# Substitutions in a nanobody against tRNA pseudouridine synthase A

The target was tRNA pseudouridine synthase A from Planctomycetia.

Target sequence: MSERTVQLVVSYDGTNYAGWQIQNDQPTIQESIETALLSITGEKIRVTGSGRTDSGVHAIGQVVSFRTESKLSADVLRRALNAELPADIVVRSSRNAASHFNAIDCAIKKRYRYLVQEGRVNDVFSRQYAWFVKKELDFDAMQAAAQHLIGEHDFASFEAAGSERVSTVRHVYDLEVLKSERHEFDKIAIEVEANGFLYNMVRIIVGTLVEVGKGKRPPEWVAEVLAAKDRTIGGMTAPAHGLYLLRVDYPESCWLD

Starting nanobody, numbered sequentially along the chain: QVQLQESGGGLVQAGDSLRLSCAASGRTFSDLRMGWFRQAPGKEREFVAASSDYDYYADSVKGRFTISRNNAKNTVYLQMNSLKPEDTAVYYCVARDEDESGYVGLPSAWDYWGQGTQVTVSS

Predicted starting complex, target first:
């Protein structure tokens, strides 16, 4: 069999893209990668991404899988892809994977980061990379509120309105509220790791935690939101441009090298 | 909100074949990842097969079992050939969203479970 499976780790600035998923007449991350692969290998290759990031959402470690008959090594493919791709998309690493590897079906867990810039003055250089909240946020209250969401719960309150999923139960393994102090601008990073995520789940969690950070709700309110199983009870959906897919984890058996 | 109904179980002799069916309702079938697990008496639930762009099989059933689906009938099938007494178990149809990330071999990766159908293979 001359066909093999390749895994890529891809970073991208989502600002100028209509998300991951190919759509008619709009720039997408998936189409950019597939077009580059056609140019490099001469093959019409369909790629699989571990998570469909929405328009404006960024990635540090999106995982991509595809099958190819190309004789080019994984490292040569990485270098060739980086020569073909626009400057806002980069292949960070590549490897040969087991024939059963699929970026969606083999994923164990995912981690996201959301960046909030707090305070009275916007950092113009991060306007497309962090959500500016014009208020001093209560970090300790947000940290306390976040603890209610760790564990296995029904996250129906944290799913986009009108969305339907097979199940709204997810296991959040970790949810951290991290303060990053810079002399000019303060940022809060909210990192969440789970077995899977509902549509807009991270952005709704962030919007809900920010209501606590503003002092509009006490930390215990987040437990009430979770228990309500009603999207209308929690906070707003935070903007896409603050969100980053950090990494996706896979069993070691997925790798050949 | 997803309902799974298995059928086709029964008592057969070692070496026989059996085809299980699972009808799904409550969601658009093309949006569902489908699979099969089984549970023998006194044992934990064990992965059997999952239908994707790559059909996944447990090592113990590779070459003997085939998963397939008919989207027009909203049905997934498990064709079980060369049955052994060790295949005796309750077989569960399972489903999740097609774009839901998770390792198909783990019971926790599947949101919906049918009630199960008994397969008994006598020697």
């Amino acid at each position: 069999m001359s066909e093999r499976t390749v895994q890529l780790v891809v970073s991208y600035d989502g600002t100028n893209y209509a998300g991951w998923q190919i759509q008619n007449d709009q720039p997408t991350i998936q189409e950019s990668i597939e077009t580059a692969l056609l140019s490099i290998t001469g093959e019409k290759i369909r790629v699989t991404g571990s998570g469909r990031t929405d328009s404006g959402v960024h990635a540090i470690g999106q995982v991509v899988s595809f099958r190819t008959e190309s004789k080019l090594s994984a490292d040569v493919l990485r270098r060739a892809l980086n020569a073909e791709l626009p400057a806002d998309i980069v292949v960070r690493s590549s490897r040969n994977a087991a024939s059963h590897f699929n970026a969606i079906d083999c994923a164990i867990k995912k981690r996201y980061r959301y960046l909030v810039q707090e305070g009275r003055v916007n950092d113009v250089f991060s306007r497309q990379y962090a959500w500016f909240v014009k208020k001093e946020l209560d970090f300790d209250a947000m940290q306390a509120a976040a603890q209610h969401l760790i564990g296995e719960h029904d996250f129906a309150s944290f799913e986009a309105a009108g969305s339907e999923r097979v199940s709204t139960v997810r296991h959040v393994y970790d949810l951290e509220v991290l303060k990053s102090e810079r002399h000019e601008f303060d940022k809060i990073a909210i990192e969440v790791e789970a077995n899977g995520f509902l549509y807009n789940m991270v952005r709704i969690i962030v919007g809900t935690l920010v209501e606590v950070g503003k002092g509009k709700r006490p930390p215990e309110w987040v437990a009430e939101v979770l228990a309500a199983k009603d999207r209308t009870i929690g906070g707003m959906t935070a903007p896409a441009h603050g969100l980053y897919l950090l990494r996706v984890d896979y069993p070691e058996s997925c790798w050949l090298d | 909100q997803v309902q799974l109904q298995e059928s086709g179980g029964g008592l057969v002799q070692a070496g026989d074949s059996l085809r299980l069916s699972c009808a799904a309702s409550g969601r658009t079938f093309s949006d569902l990842r489908m699979g099969w697990f089984r549970q023998a008496p006194g044992k934990e639930r064990e992965f059997v097969a999952a239908s994707s762009d790559y059909d996944y099989y447990a090592d113990s059933v590779k070459g003997r079992f085939t998963i397939s689906r008919n989207n027009a009938k909203n049905t997934v099938y498990l064709q079980m050939n060369s049955l052994k007494p060790e295949d005796t178990a309750v077989y569960y149809c399972v489903a999740r969203d097609e774009d839901e990330s998770g390792y198909v071999g783990l019971p926790s990766a599947w949101d919906y479970w049918g009630q199960g159908t008994q397969v008994t293979v006598s020697s």

All structures and binding outcomes here were predicted by computation, not measured.

## Trial 1: D53G

With D53G in the binder's CDR2, computed binding went down sharply. Asp53 had hydrogen-bonded to the target's Asn102, although it sat near the like charge of target Asp105. The glycine variant could not be placed reliably on the target. Losing the side chain, or loosening the loop, may have outweighed any relief from repulsion.

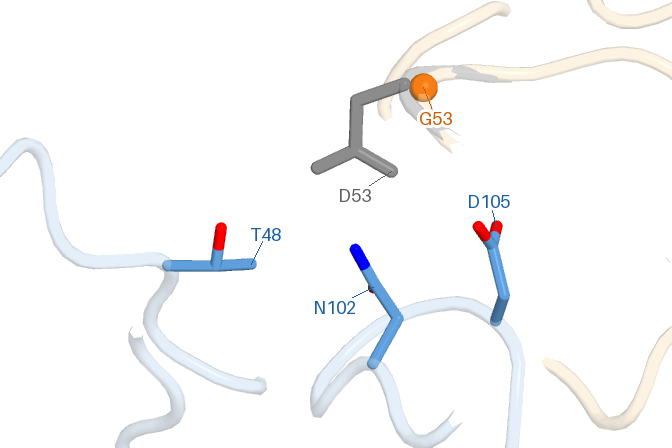
D53G, with the old side chain in gray, the new residue in orange, and target Thr48, Asn102 and Asp105 in blue. Dashes in these pictures mark polar contacts in a single prediction; the description keeps to bonds found in a majority of the models.

## Trial 2: G102I

The CDR3 substitution G102I sent computed binding far down. Gly102 had formed a backbone hydrogen bond with target Ile104, and isoleucine left no dependable model of the complex. A side chain that branches right beside the backbone may fit poorly where the chains run so close.

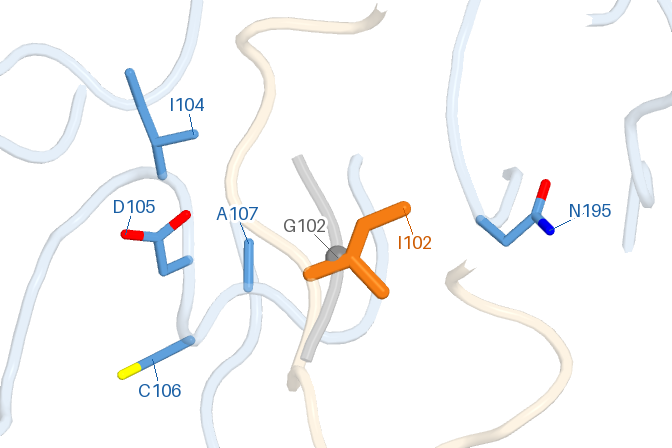
G102I laid onto the earlier design's pose, beside target Ile104, Ala107 and Asn195.

## Trial 3: Y56L

After Y56L in CDR2, computed binding went down. Tyr56 had rested against target His100 and Asp105 and hydrogen-bonded to the His100 backbone. Leucine has neither the flat ring nor the hydroxyl, which could explain the loss, though the variant's position on the target was uncertain.

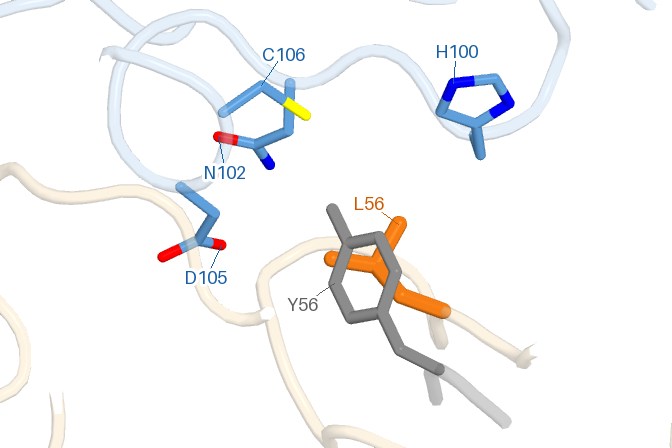
Y56L with target His100, Asn102, Asp105 and Cys106.

## Trial 4: S108D

With S108D in CDR3, computed binding went up, making this the best design so far. Ser108 had made no consistent contact, while the new aspartate lay near target Glu152. Neighboring negative charges would normally be unfavorable, so the contacts did not explain the gain.

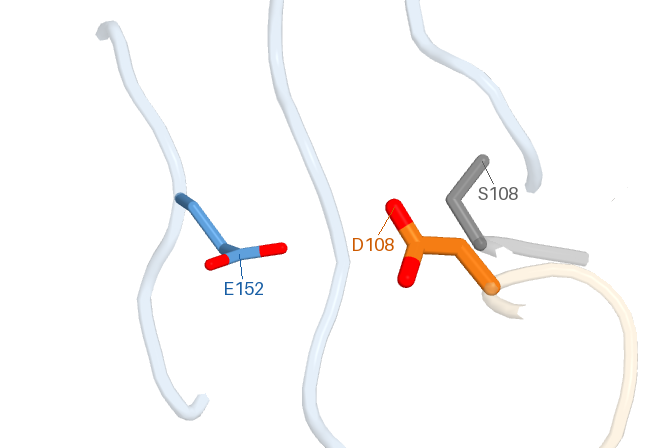
S108D with target Glu152.

## Trial 5: V104H

V104H, made in CDR3 of the design now carrying S108D, brought computed binding down. Val104 had lain against target Asp105, with a hydrogen bond joining their backbones. No trustworthy arrangement emerged for histidine, whose larger, more polar ring may have disturbed that pairing.

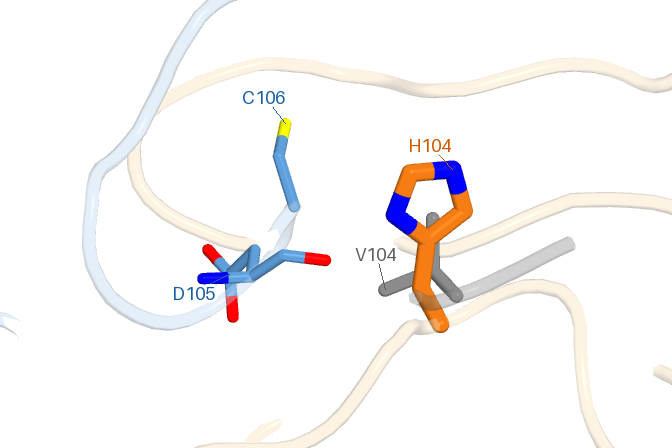
V104H with target Asp105 and Cys106.

## Trial 6: D53N and Y103I

When D53N in CDR2 was paired with Y103I in CDR3, computed binding went down steeply. In the best design so far, Asp53 had a salt bridge to target Arg67 as well as its bond to Asn102. The binder's Tyr103 leaned on target Cys106 and shared a backbone hydrogen bond with Ala107. The variant's placement was unclear, and the lost charge, the lost ring or both could have been responsible.

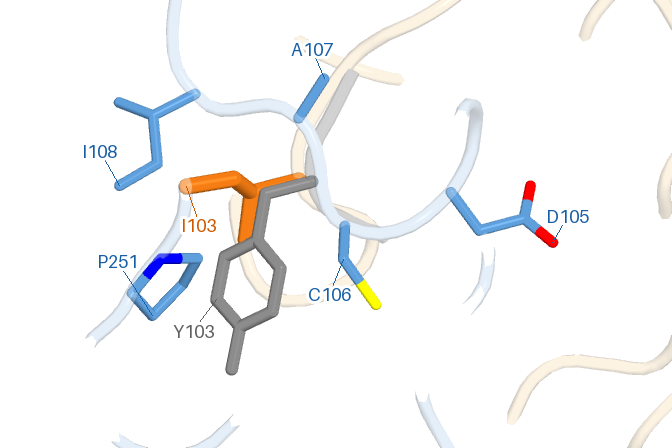
Y103I laid onto the earlier design's pose, near target Cys106, Ala107, Ile108 and Pro251.

## Trial 7: S52Y and D97N

Combining S52Y in CDR2 with D97N in CDR3 drove computed binding far down. Ser52 had hydrogen-bonded to target Asp105, and Asp97 had formed a salt bridge with target Arg165. Tyrosine may have crowded the first site, while neutral asparagine could not keep the charge pair. With no reliable complex to inspect, neither could be singled out.

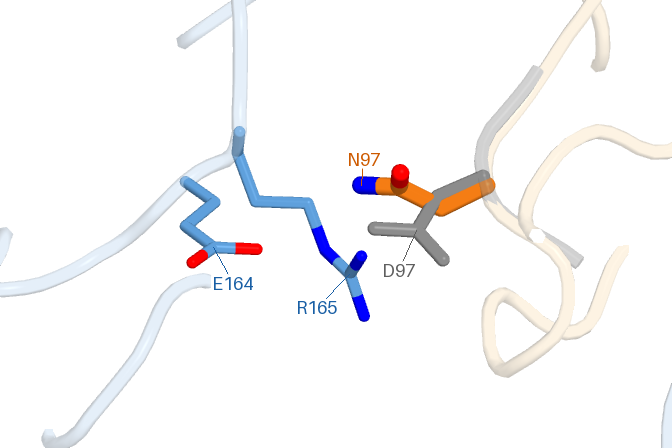
D97N overlaid on the earlier design's pose, with target Glu164 and Arg165.

## Trial 8: Y103P

Y103P in CDR3 took computed binding down by a wide margin and left the binding geometry unresolved. Proline lacks both the aromatic ring that had met target Cys106 and a backbone amide hydrogen. It also restricts the chain's shape, so it plausibly disrupted the backbone pairing with target Ala107.

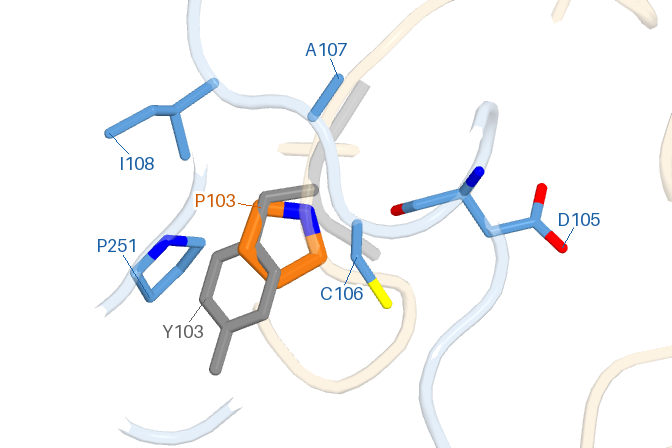
Y103P with target Cys106, Ala107, Ile108 and Pro251.

## Trial 9: D111S

Following D111S in CDR3, computed binding went down. Asp111 had only grazed target Ser167. Ser111 gained a backbone hydrogen bond with target Val166, and the binder's Asp108 no longer sat near target Glu152. Both changes looked helpful, so the contacts did not account for the decline. One possibility is that a negative charge suited this arginine-bearing part of the target.

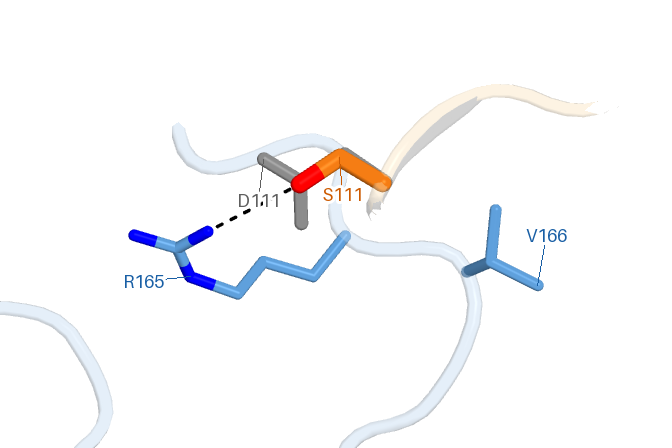
D111S with target Arg165 and Val166, the old binder laid onto the new pose.

## Trial 10: D99G and Y103R

The CDR3 pair D99G and Y103R made computed binding go down sharply. Glycine removed the side chain with which Asp99 had contacted and salt-bridged target Arg52. Arginine put a flexible, charged chain where Tyr103 had met target Cys106. Either could have been costly, and the model was too uncertain to show new contacts.

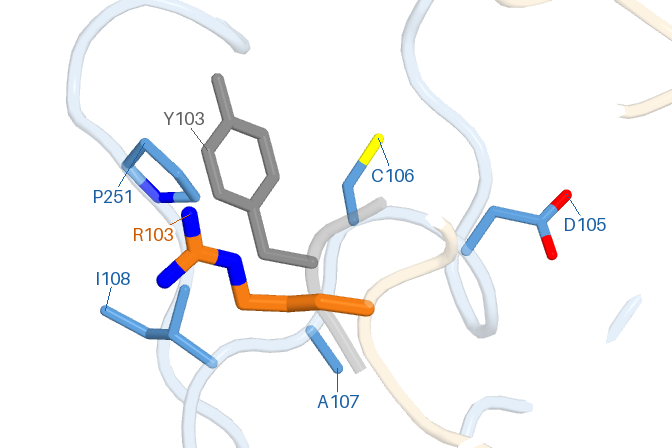
Y103R with target Asp105, Cys106, Ala107, Ile108 and Pro251.

## Trial 11: E98K and Y112V

With E98K and Y112V together in CDR3, computed binding went up, and both joined S108D in the best design so far. Before and after, position 98 only brushed target Ile104, and position 112 only brushed target Val166.

The contacts shifted elsewhere. The binder's Asp97 and Asp111 settled against Val166, and Asp97 hydrogen-bonded to its backbone. Meanwhile, binder Asp53 lost its bond to target Asn102, and binder Glu100 stopped pressing against target Arg165. The loop may have seated better, but neither substitution could be credited alone.

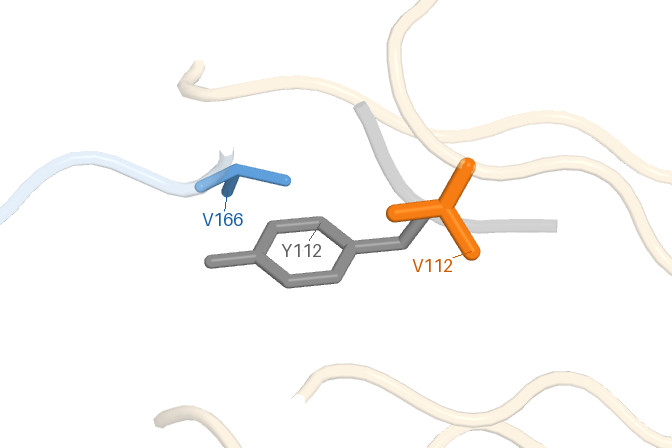
Y112V with target Val166.

## Trial 12: S52M

Introducing S52M in CDR2 moved computed binding down. Serine's hydrogen bond to target Asp105 gave way to simple contact from methionine, and Arg33 in the binder's CDR1 lost its salt bridge to the same aspartate. A long, nonpolar side chain seemed a poor partner for a carboxylate held by polar groups.

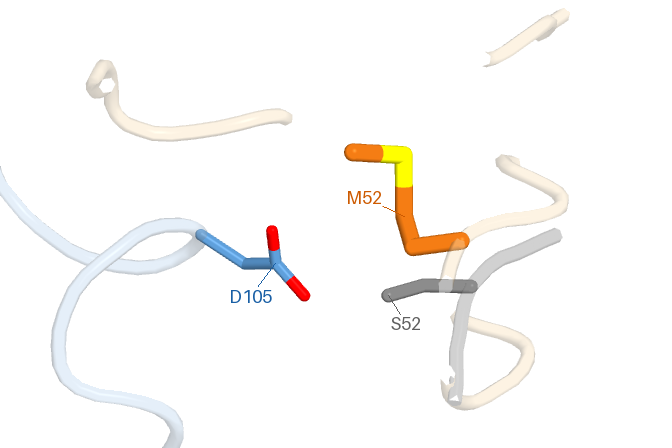
S52M with target Asp105.

## Trial 13: S101Q and D111Y

S101Q and D111Y were made together in CDR3, and computed binding went down. Gln101 kept serine's hydrogen bond to target Lys110 and lay against that residue, but lost the bond to the backbone of target Ser50. Tyr111 still touched target Ser167 and traded contact with Val166 for contact with Arg170 and a hydrogen bond to Asn195. These additions may not have repaid the lost bond or the lost negative charge.

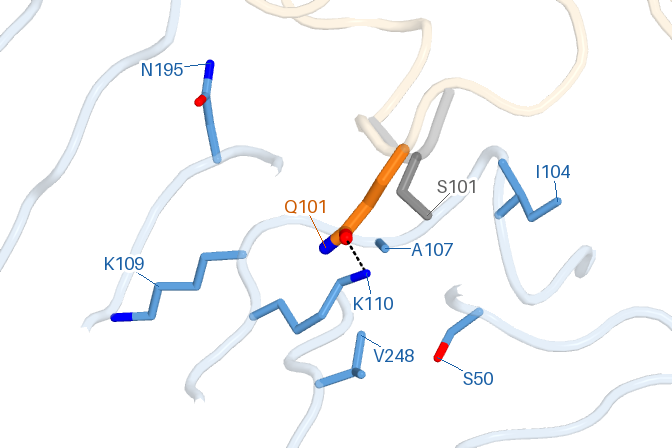
S101Q among target residues including Ser50, Ile104, Lys110 and Asn195.

## Trial 14: D108M

D108M in CDR3 left computed binding about the same. Asp108 had only skimmed target Asn195, whereas methionine rested on target His171. The binder's Ser101 swapped its hydrogen bond to target Lys110 for one to the Ile104 backbone, and binder Asp97 lost close contact with target Arg165 and Val166. Gains and losses may have canceled, and Asp108 was retained.

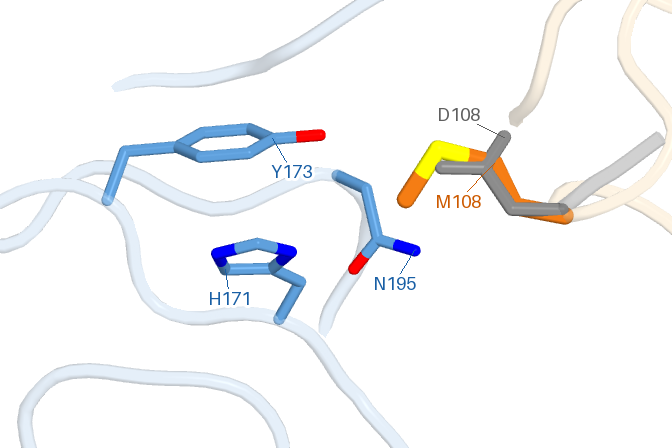
D108M with target His171, Tyr173 and Asn195.

## Trial 15: G102K

With G102K in CDR3, computed binding held roughly steady, and the substitution was not carried forward. Lysine preserved the backbone bond to target Ile104 and added contact with Asn195, but approached the positive charge of target Arg170. Set beside G102I, this suggested that the position could accept a flexible, unbranched side chain more easily than a branched one.

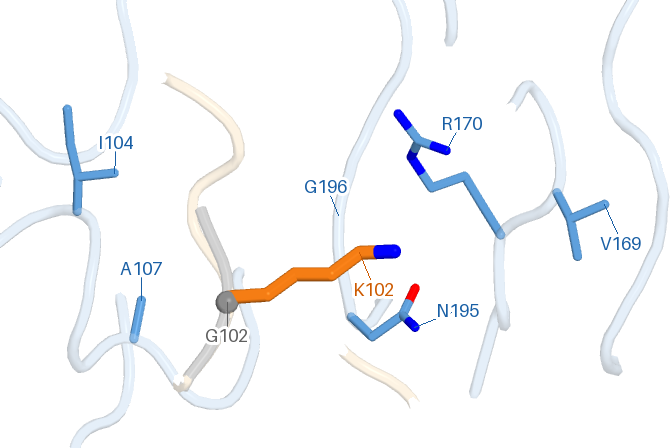
G102K with target Ile104, Arg170 and Asn195.

## Trial 16: A109G

After A109G in CDR3, computed binding went up sharply, and the substitution was kept. Neither alanine nor glycine made a lasting contact with the target. However, the binder's Asp108 gained a hydrogen bond to target His171. Binder Arg96 gave up its salt bridge with target Asp105 and bonded to the backbone of target Asn195, despite coming near target Arg170. Glycine's backbone freedom may have let the loop adopt a better-fitting shape.

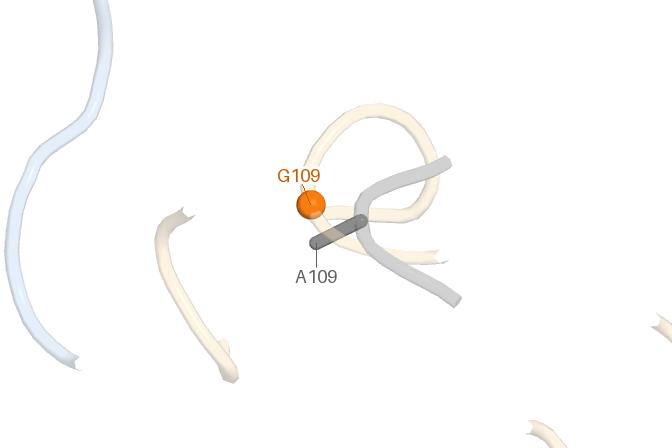
A109G, with no target residue close enough to be drawn.

## The resulting design

The best design overall carried E98K, S108D, A109G and Y112V. Its computed binding was far above that of the starting nanobody, and its interface was modeled with confidence.

Final sequence: QVQLQESGGGLVQAGDSLRLSCAASGRTFSDLRMGWFRQAPGKEREFVAASSDYDYYADSVKGRFTISRNNAKNTVYLQMNSLKPEDTAVYYCVARDKDESGYVGLPDGWDVWGQGTQVTVSS

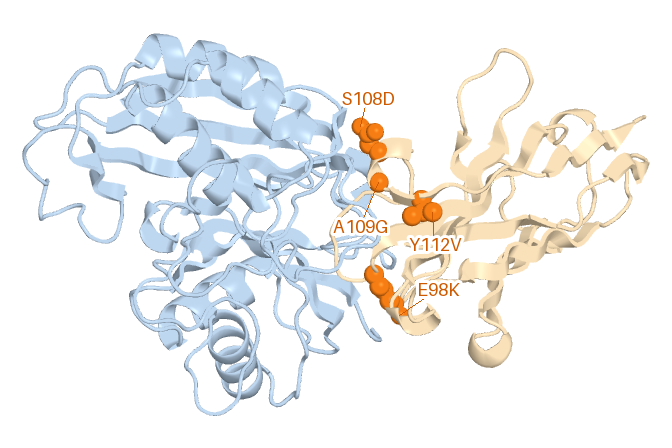
The whole final complex, with the target in pale blue, the binder in pale orange and side chains that differ from the start as orange spheres.

## What this target wants from a binder

The predictions favored backbone pairing between binder Gly102, Tyr103 and Val104 and target Ile104, Ala107 and Asp105, respectively. Glycine or lysine suited position 102, compact valine suited 104, and the aromatic Tyr103 lay against target Cys106, Ile108 and Pro251. Around target Asp105, they favored polar binder partners: a positive Arg33, a small Ser52, and Tyr56 with its ring and hydroxyl.

They also favored an acidic CDR3 facing the target's arginines. In the final model, binder Asp97 paired with Arg165, Asp99 with Arg52 and Arg165, Glu100 with Arg165 and Arg170, and Asp111 with Arg170. Binder Ser101 hydrogen-bonded to target Lys110, and binder Asp108 to target His171 and Tyr173, although methionine had earlier done about as well at 108.

In the binder, the predictions argued against bulk at 52, glycine at 53, leucine at 56, isoleucine at 102, proline at 103, histidine at 104 and serine at 111. They favored preserving the central contacts and varying CDR3 positions that initially touched the target little or not at all, most clearly with a flexible glycine at 109.